Interviewer: What chemical problem does this site on the TOBE domain-containing protein from Vulcanisaeta pose?

Designer: A binder has to pair with exposed strand edges and cover nonpolar side chains while accommodating nearby charges. The structures and binding effects we discuss are all inferred by computation, not observed.

Interviewer: The target sequence is: MLDRETRDRIMLILRELPGRYGITVVHVTHDWDEAYSLADRVYVMSVGKIIEEGEPEQVFNRPRSVFTARFLGFQNIIRGIARGDLVIINNEVELSINGNADGEVYVCIRPEWIRVMPYGGIDVKNQNVLMGVVNEVIRSRIGYQLSVSVSKDLVLTALSATAFKPGDKVLLVIPRESIHVIGVNNAVKM

The starting design, a 63-residue minibinder and our first reference, is: PPFFPFRFGKNVRPLPFDSRGMTPEEREAAIRAALDEVSRLLRDSDDDDEVVLVVVIYPPSSS

A model of the two together, with the target as the first chain:
């Protein structure tokens, strides 16, 4: 792997050359930040096949396949039933979404797009709010990764800037815009 | 001939090409040919299970 300084220099050059010489560049990378920053178009490839393609913002934030979602950091991928602007998980958890869907879906949520609050500090209107109990805590450079039991059969991963302990009751606030939905029967249709 | 000014990541070379004067269809065909080449190189590599991002960077022209 290239070191960071060398990679940063290569990124600057790749930004300049197409404009300076009127060339188009096709480049392979494993670095999400490079791809998001440099690309006008992104292809996700596995075993020599194109899994998905599109503009960086769509591919990274609204992937059309569960494979892409999982690869790009949507650690919460959960089956549910969509009915308009609602998704029902395990017949017990109801989430409001932006847009409309019907039928079996995957709900895809990045851990960093879930806000974690101590239980009892509620005041969030017009947002999805789920109560849960912290199972595990993993410390990292960017915060604390929490495994949170919302129900017996539903565990969500969330990223918190503040520490919690196993056993703590928390509220998970999940904005509608943070929920990406992929149809089970139409996973590659979009 | 300076057609690959940079290497990046794996031993799969960037595929620059002169896109000035191409129609959109011609440019798209060239991109697909480049993707076919990348696909071939990845299948020939030692790591068959690798997932990669292939980025396309256009010249900023065009309005």
């Amino acid at each position: 792997m290239l070191d960071r300084e060398t990679r940063d220099r290569i990124m600057l050059i790749l930004r300049e050359l197409p404009g300076r010489y009127g060339i188009t560049v096709v480049h392979v990378t494993h670095d999400w930040d490079e791809a998001y920053s440099l690309a006008d178009r992104v292809y996700v490839m596995s075993v020599g096949k194109i899994i998905e393609e599109g503009e960086p913002e769509q591919v990274f934030n609204r992937p059309r396949s569960v494979f892409t979602a999982r690869f790009l950091g949507f650690q919460n991928i959960i089956r549910g039933i969509a009915r308009g602007d609602l998704v029902i998980i395990n017949n017990e958890v109801e989430l409001s979404i932006n847009g409309n869907a019907d039928g079996e879906v995957y709900v895809c949520i990045r851990p960093e797009w879930i806000r974690v609050m101590p239980y009892g500090g509620i005041d969030v209107k017009n947002q999805n709010v789920l109560m849960g109990v912290v199972n595990e805590v993993i410390r990292s450079r960017i915060g604390y990764q929490l495994s949170v039991s919302v129900s017996k059969d539903l565990v969500l991963t969330a990223l918190s800037a503040t520490a919690f302990k196993p056993g703590d009751k928390v509220l998970l606030v999940i904005p509608r815009e943070s929920i990406h939905v992929i149809g089970v029967n139409n996973a590659v249709k979009m | 001939p300076p057609f690959f000014p940079f290497r990046f990541g794996k031993n799969v070379r960037p595929l620059p090409f002169d896109s000035r004067g191409m129609t959109p269809e011609e440019r798209e065909a060239a991109i697909r040919a480049a993707l076919d080449e990348v696909s071939r190189l990845l299948r020939d590599s030692d790591d068959d299970d690798e997932v990669v991002l292939v980025v396309v960077i256009y010249p900023p022209s065009s309005s």

How does predicted affinity change with V12E, in the binder's second strand?

Designer: It holds steady. Valine touches target V28, whereas glutamate forms a salt bridge with target R7. The new charge pair may only offset the lost nonpolar contact, and the reference stays.

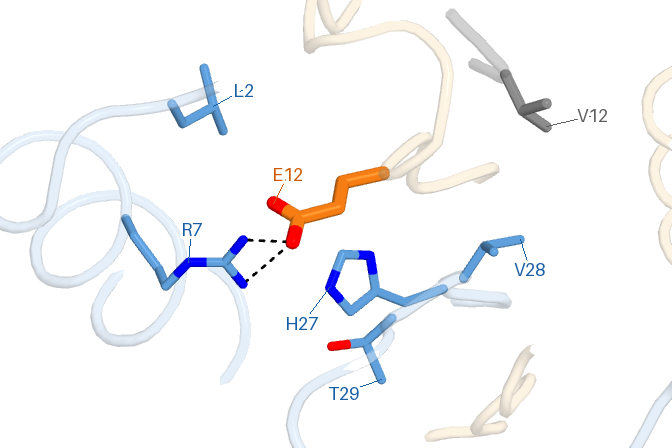
V12E near target R7, H27 and V28, with the old binder laid onto the new pose, the old side chain gray, the new one orange and target residues blue. Dashes in these pictures mark polar contacts in a single prediction; the text follows the consensus of the predictions, so the two can differ.

Interviewer: How would you classify V51I, in the third strand?

Designer: As neutral in the prediction, so it is not kept. Both side chains rest against target F67 and F71, and this aromatic patch seems content with either branched hydrocarbon.

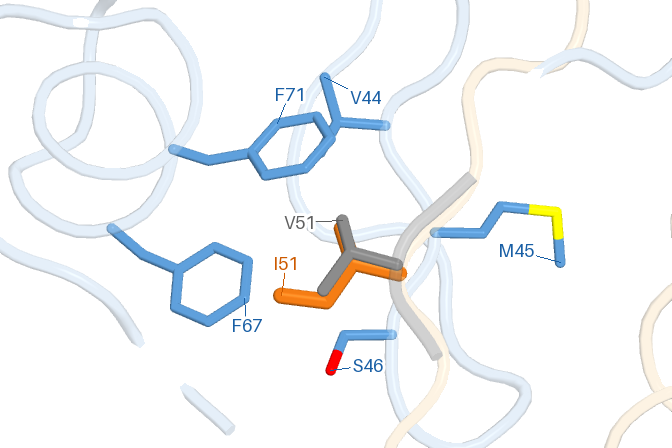
V51I beside target F67 and F71.

Interviewer: Does binding rise with L53F in that strand, plus Y58R and P59S in the following loop?

Designer: No, predicted binding falls, and we drop them. Phenylalanine reaches more of the target around W32 and F71 than leucine does. But arginine loses tyrosine's contact with target T24 and hydrogen bond to R41, and serine gives up some of proline's packing while gaining a backbone bond to target I23. No single substitution can be blamed.

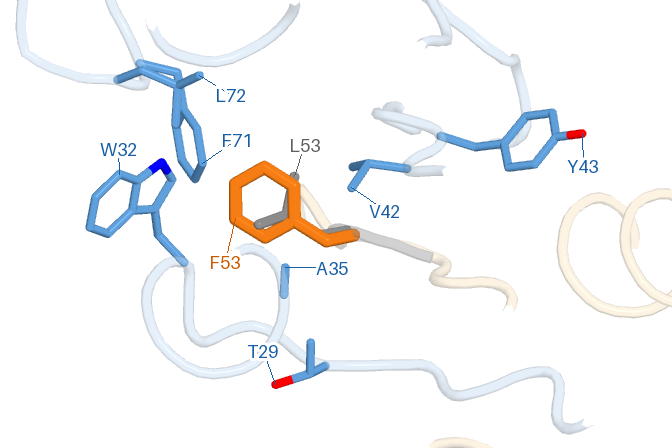
L53F among target W32, A35, V42, F71 and L72.

Interviewer: What happens with R7F in the first strand, together with the loop substitutions S19N and Y58W?

Designer: Predicted affinity falls, so the reference stands. Phenylalanine only grazes target T29, where arginine had no steady partner. Asparagine loses serine's hydrogen bonds to target G22, and tryptophan lies against target R41 without tyrosine's hydrogen bond. Binder L15 and F17 also lose their backbone pairing, which may explain the decline.

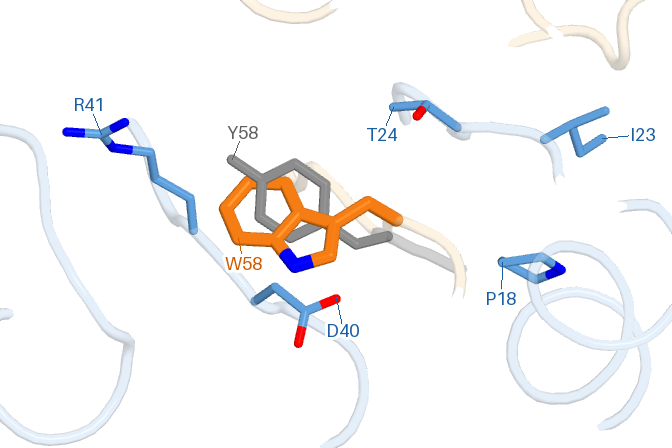
Y58W near target T24, D40 and R41.

Interviewer: Where would you place E50R, in the loop before the third strand?

Designer: It is computed to be neutral and is left behind. Glutamate's hydrogen bond to target H30 disappears, and arginine merely brushes target M45, S46 and V47. That bond appears dispensable.

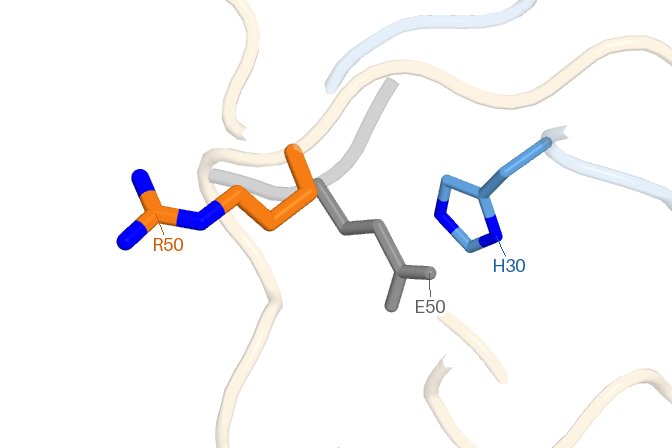
E50R with target H30.

Interviewer: Does V56E, in the third strand, strengthen binding?

Designer: No, it weakens predicted binding, and valine stays. Glutamate preserves the backbone bonds to target D40 and R41 and adds a hydrogen bond to Y43, which valine simply leans on. However, binder E28 and Y58 lose their polar links to target R41. Partly burying a charge here probably costs more than it returns.

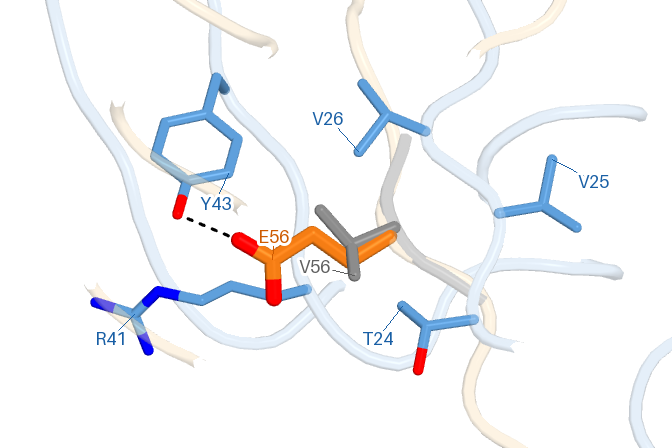
V56E near target V26, R41 and Y43.

Interviewer: What is the effect of L15V, in the second strand?

Designer: Predicted affinity is about the same, so we retain leucine. Either residue bonds to target V26 through its backbone, which may explain why the shorter side chain matters little.

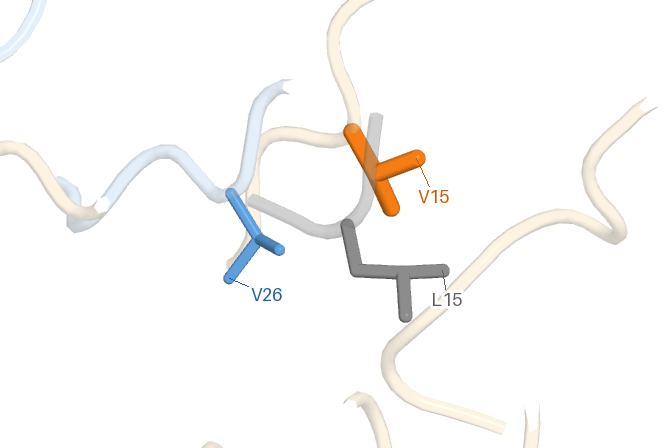
L15V beside target V26.

Interviewer: How do you classify P16A, next along the strand?

Designer: As affinity-enhancing in the prediction, and it becomes the reference. Both residues only skim target I23, T24 and V25, but binder F6 and F8 gain contacts with target I23 and I13. Removing proline frees the backbone and restores its amide hydrogen, perhaps letting the neighboring strands settle better.

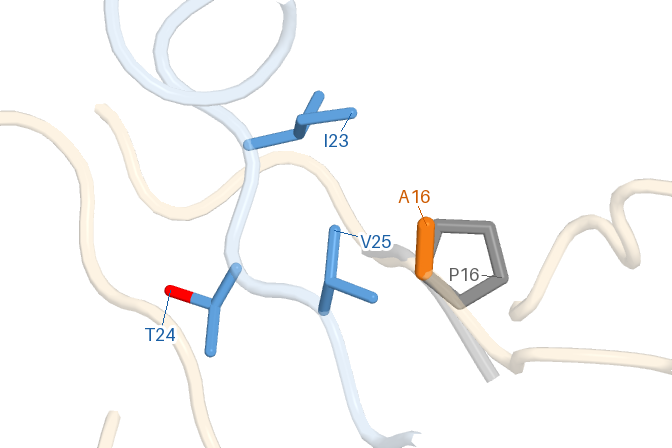
P16A near target I23, T24 and V25.

Interviewer: Does binding rise with P14Y, in the same strand?

Designer: No, predicted binding stays flat, and the reference is unchanged. Tyrosine keeps proline's contacts with target L14 and H27 and adds I10. Binder F6 and F8 lose some contacts, possibly cancelling the gain.

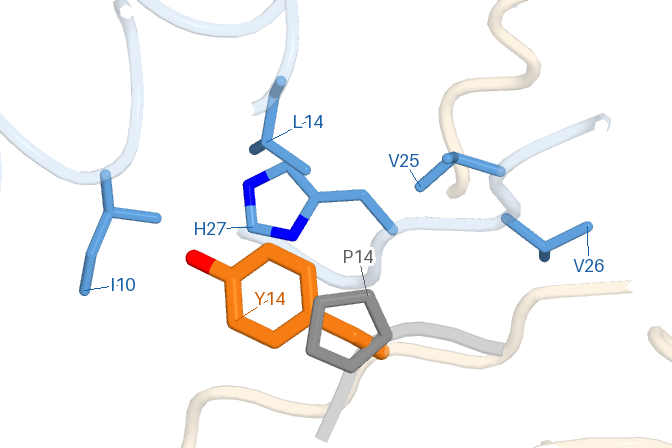
P14Y among target I10, L14 and H27.

Interviewer: What does R32A, in the binder's helix, do?

Designer: Predicted affinity holds steady, so arginine remains. It makes only glancing contact with target I50 and E53 in this reference, so alanine, which has no steady partner, seems to forfeit little.

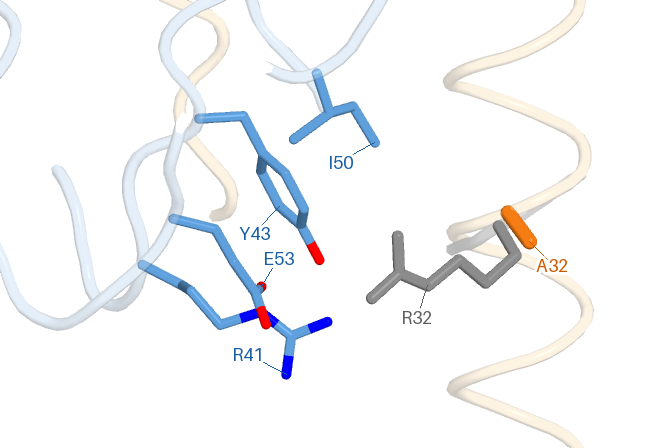
R32A near target I50 and E53.

Interviewer: How would you class F17L and V54L in the strands, combined with R20Q in a loop?

Designer: As strongly affinity-reducing in the prediction, and all are discarded. L17 retains phenylalanine's contacts with target T24, Q20 adds a hydrogen bond to the backbone of target Y21, and L54 spreads from target M45 onto V28 and Y43. Some contacts go elsewhere, including binder E28's salt bridge, but nothing clearly explains so large a fall.

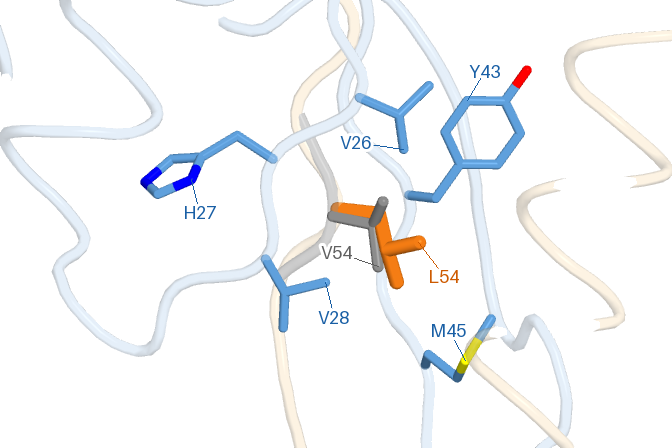
V54L among target V28, Y43 and M45.

Interviewer: Does binding rise with F8L, V12E and P14L together, across the first two strands?

Designer: Yes, predicted binding rises, and this variant is the new reference. Position 8 shifts from target I10 and I13 to M11. E12 trades valine's contact with target L2 for a salt bridge to R7 and a hydrogen bond to H27. Leucine at 14 adds target M11 and V25 to proline's contacts, and binder R13 pairs with the backbone of target V28. Better packing and longer pairing may cooperate, but the credit is shared, and V12E alone was neutral earlier.

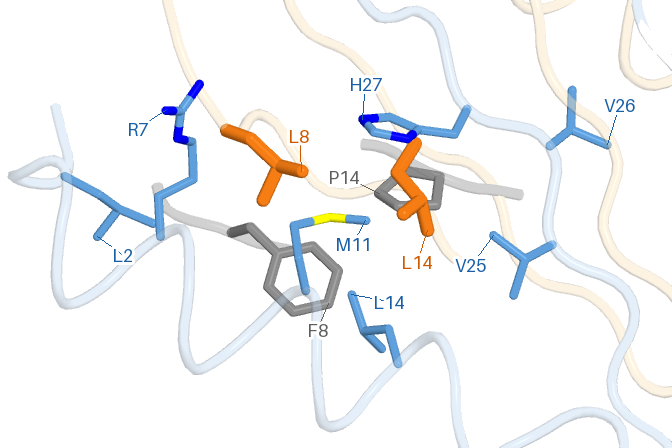
P14L and F8L near target M11, L14, V25 and H27.

Interviewer: How does affinity respond to F17H, in the second strand?

Designer: Predicted affinity falls sharply, so phenylalanine stays. Histidine keeps both the backbone bond and the packing with target T24, so those contacts don't explain it. The earlier variant with F17L also fared very poorly, suggesting that this large nonpolar ring may support the binder's shape.

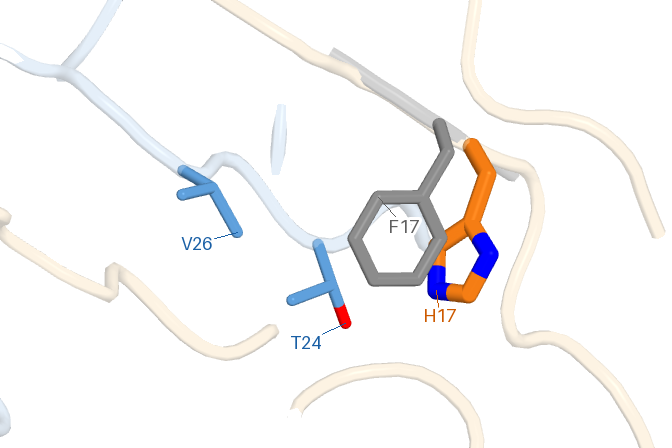
F17H beside target T24 and V26.

Interviewer: What is your classification of L8I, E12Q and E50Q together?

Designer: Affinity-reducing by prediction, so we leave them out. Isoleucine touches target I10 instead of M11, and position 50 stays peripheral. Uncharged Q12 loses the salt bridge to target R7 and the hydrogen bond to H27. That is a plausible cost in this reference, though it is not isolated.

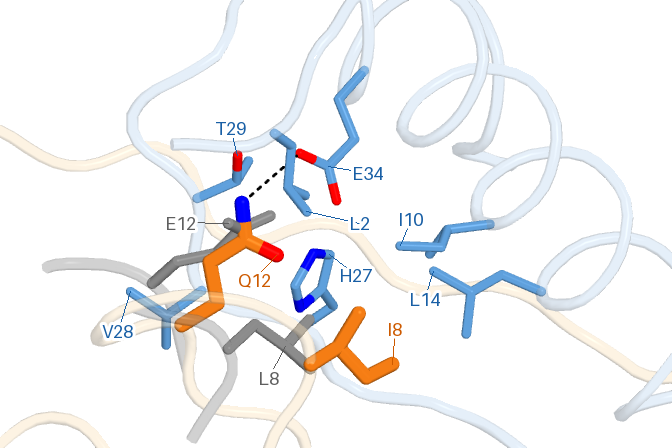
E12Q and L8I near target I10, H27, V28 and T29.

Interviewer: Does F6R, in the first strand, increase binding?

Designer: No, predicted binding decreases, and we keep F6. Its ring rests on target L14, whereas arginine finds no stable contact. Binder L8 and L14 also lose touch with target M11, so a charge probably unsettles this nonpolar cluster.

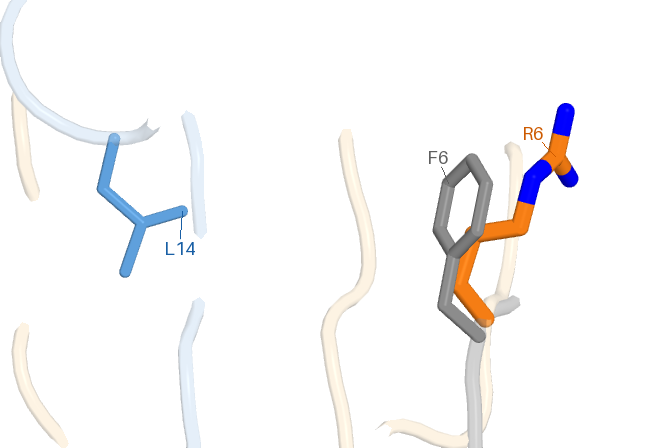
F6R beside target L14.

Interviewer: What change comes with V55S, in the third strand?

Designer: Predicted affinity rises, making this the reference. Serine retains the backbone bond to target H27 and the contact with A35, but loses valine's contact with A39. A smaller side chain may fit more easily here, although the contacts don't account for the gain.

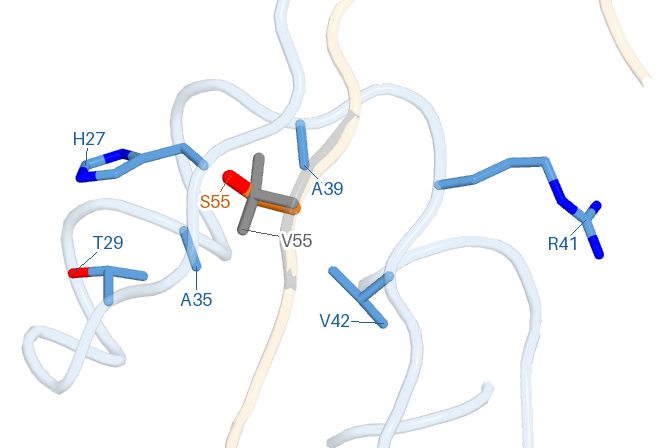
V55S among target H27, A35 and A39.

Interviewer: How do you classify R13W, in the second strand?

Designer: It is predicted to be neutral and is not adopted. Both residues pair with target V28's backbone and lie against that residue, so the pairing may matter more than charge or aromaticity.

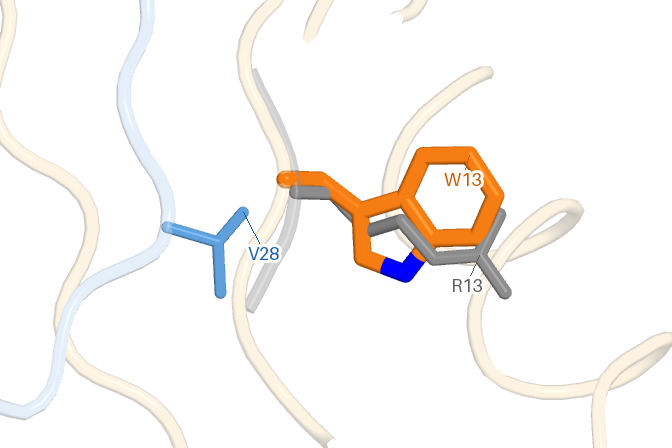
R13W beside target V28.

Interviewer: Does binding rise with Y58H, just past the third strand?

Designer: No, it stays flat in the prediction, and tyrosine remains. Histidine loses contact with target R41 but keeps the packing with T24 and D40 and the backbone bond to D40, which apparently suffice.

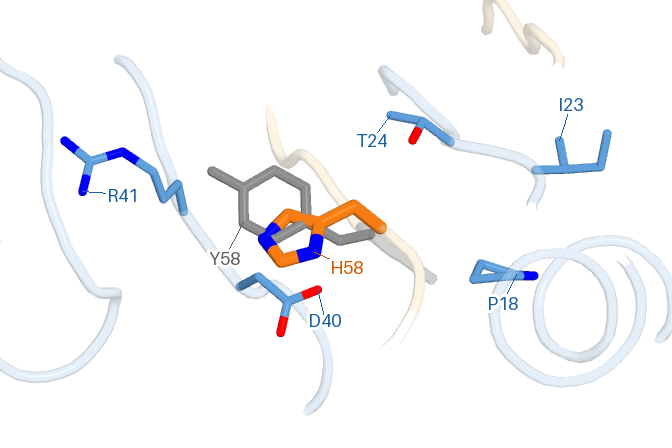
Y58H near target T24, D40 and R41.

Interviewer: Which design comes out best overall?

Designer: The one carrying F8L, V12E, P14L, P16A and V55S. It is predicted to bind far better than the start, with a confidently modelled interface.

Its sequence is: PPFFPFRLGKNERLLAFDSRGMTPEEREAAIRAALDEVSRLLRDSDDDDEVVLVSVIYPPSSS

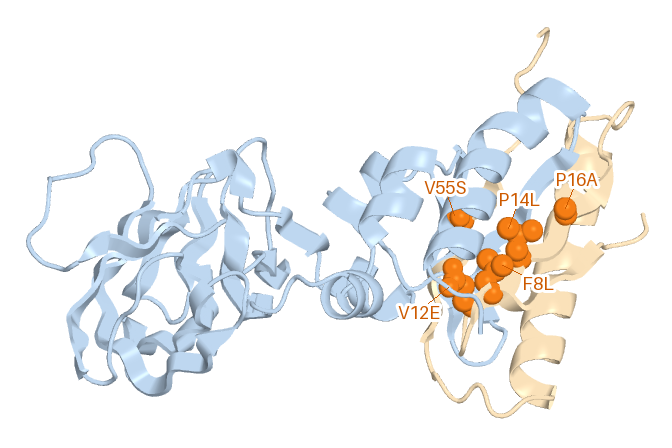
The whole final complex, with the target pale blue, the binder pale orange and side chains that differ from the start as orange spheres.

Interviewer: What does this target want from a binder?

Designer: The predictions favor extensive backbone pairing. Binder positions 13, 15 and 17 pair with target V28, V26 and T24, while 52 through 57 run between target strands, bonding to V25, H27 and T29 on one side and D40 through M45 on the other. Nonpolar side chains cover the surrounding surface: V51 against target F67 and F71, L53 against W32, V56 against Y43, I57 against P18 and L38, and helix residues L35 and V38 against Y43 and V28.

The predictions also favor phenylalanine at binder positions 6 and 17, alanine over proline at 16, and serine over valine at 55. Leucines at 8 and 14 are favored as a set with glutamate at 12, which faces target R7. Positions 13, 15, 32, 50, 51 and 58 tolerate the single substitutions tried. They disfavor arginine at 6, glutamate at 56 and especially histidine at 17, and extra contacts alone are no promise of stronger predicted binding.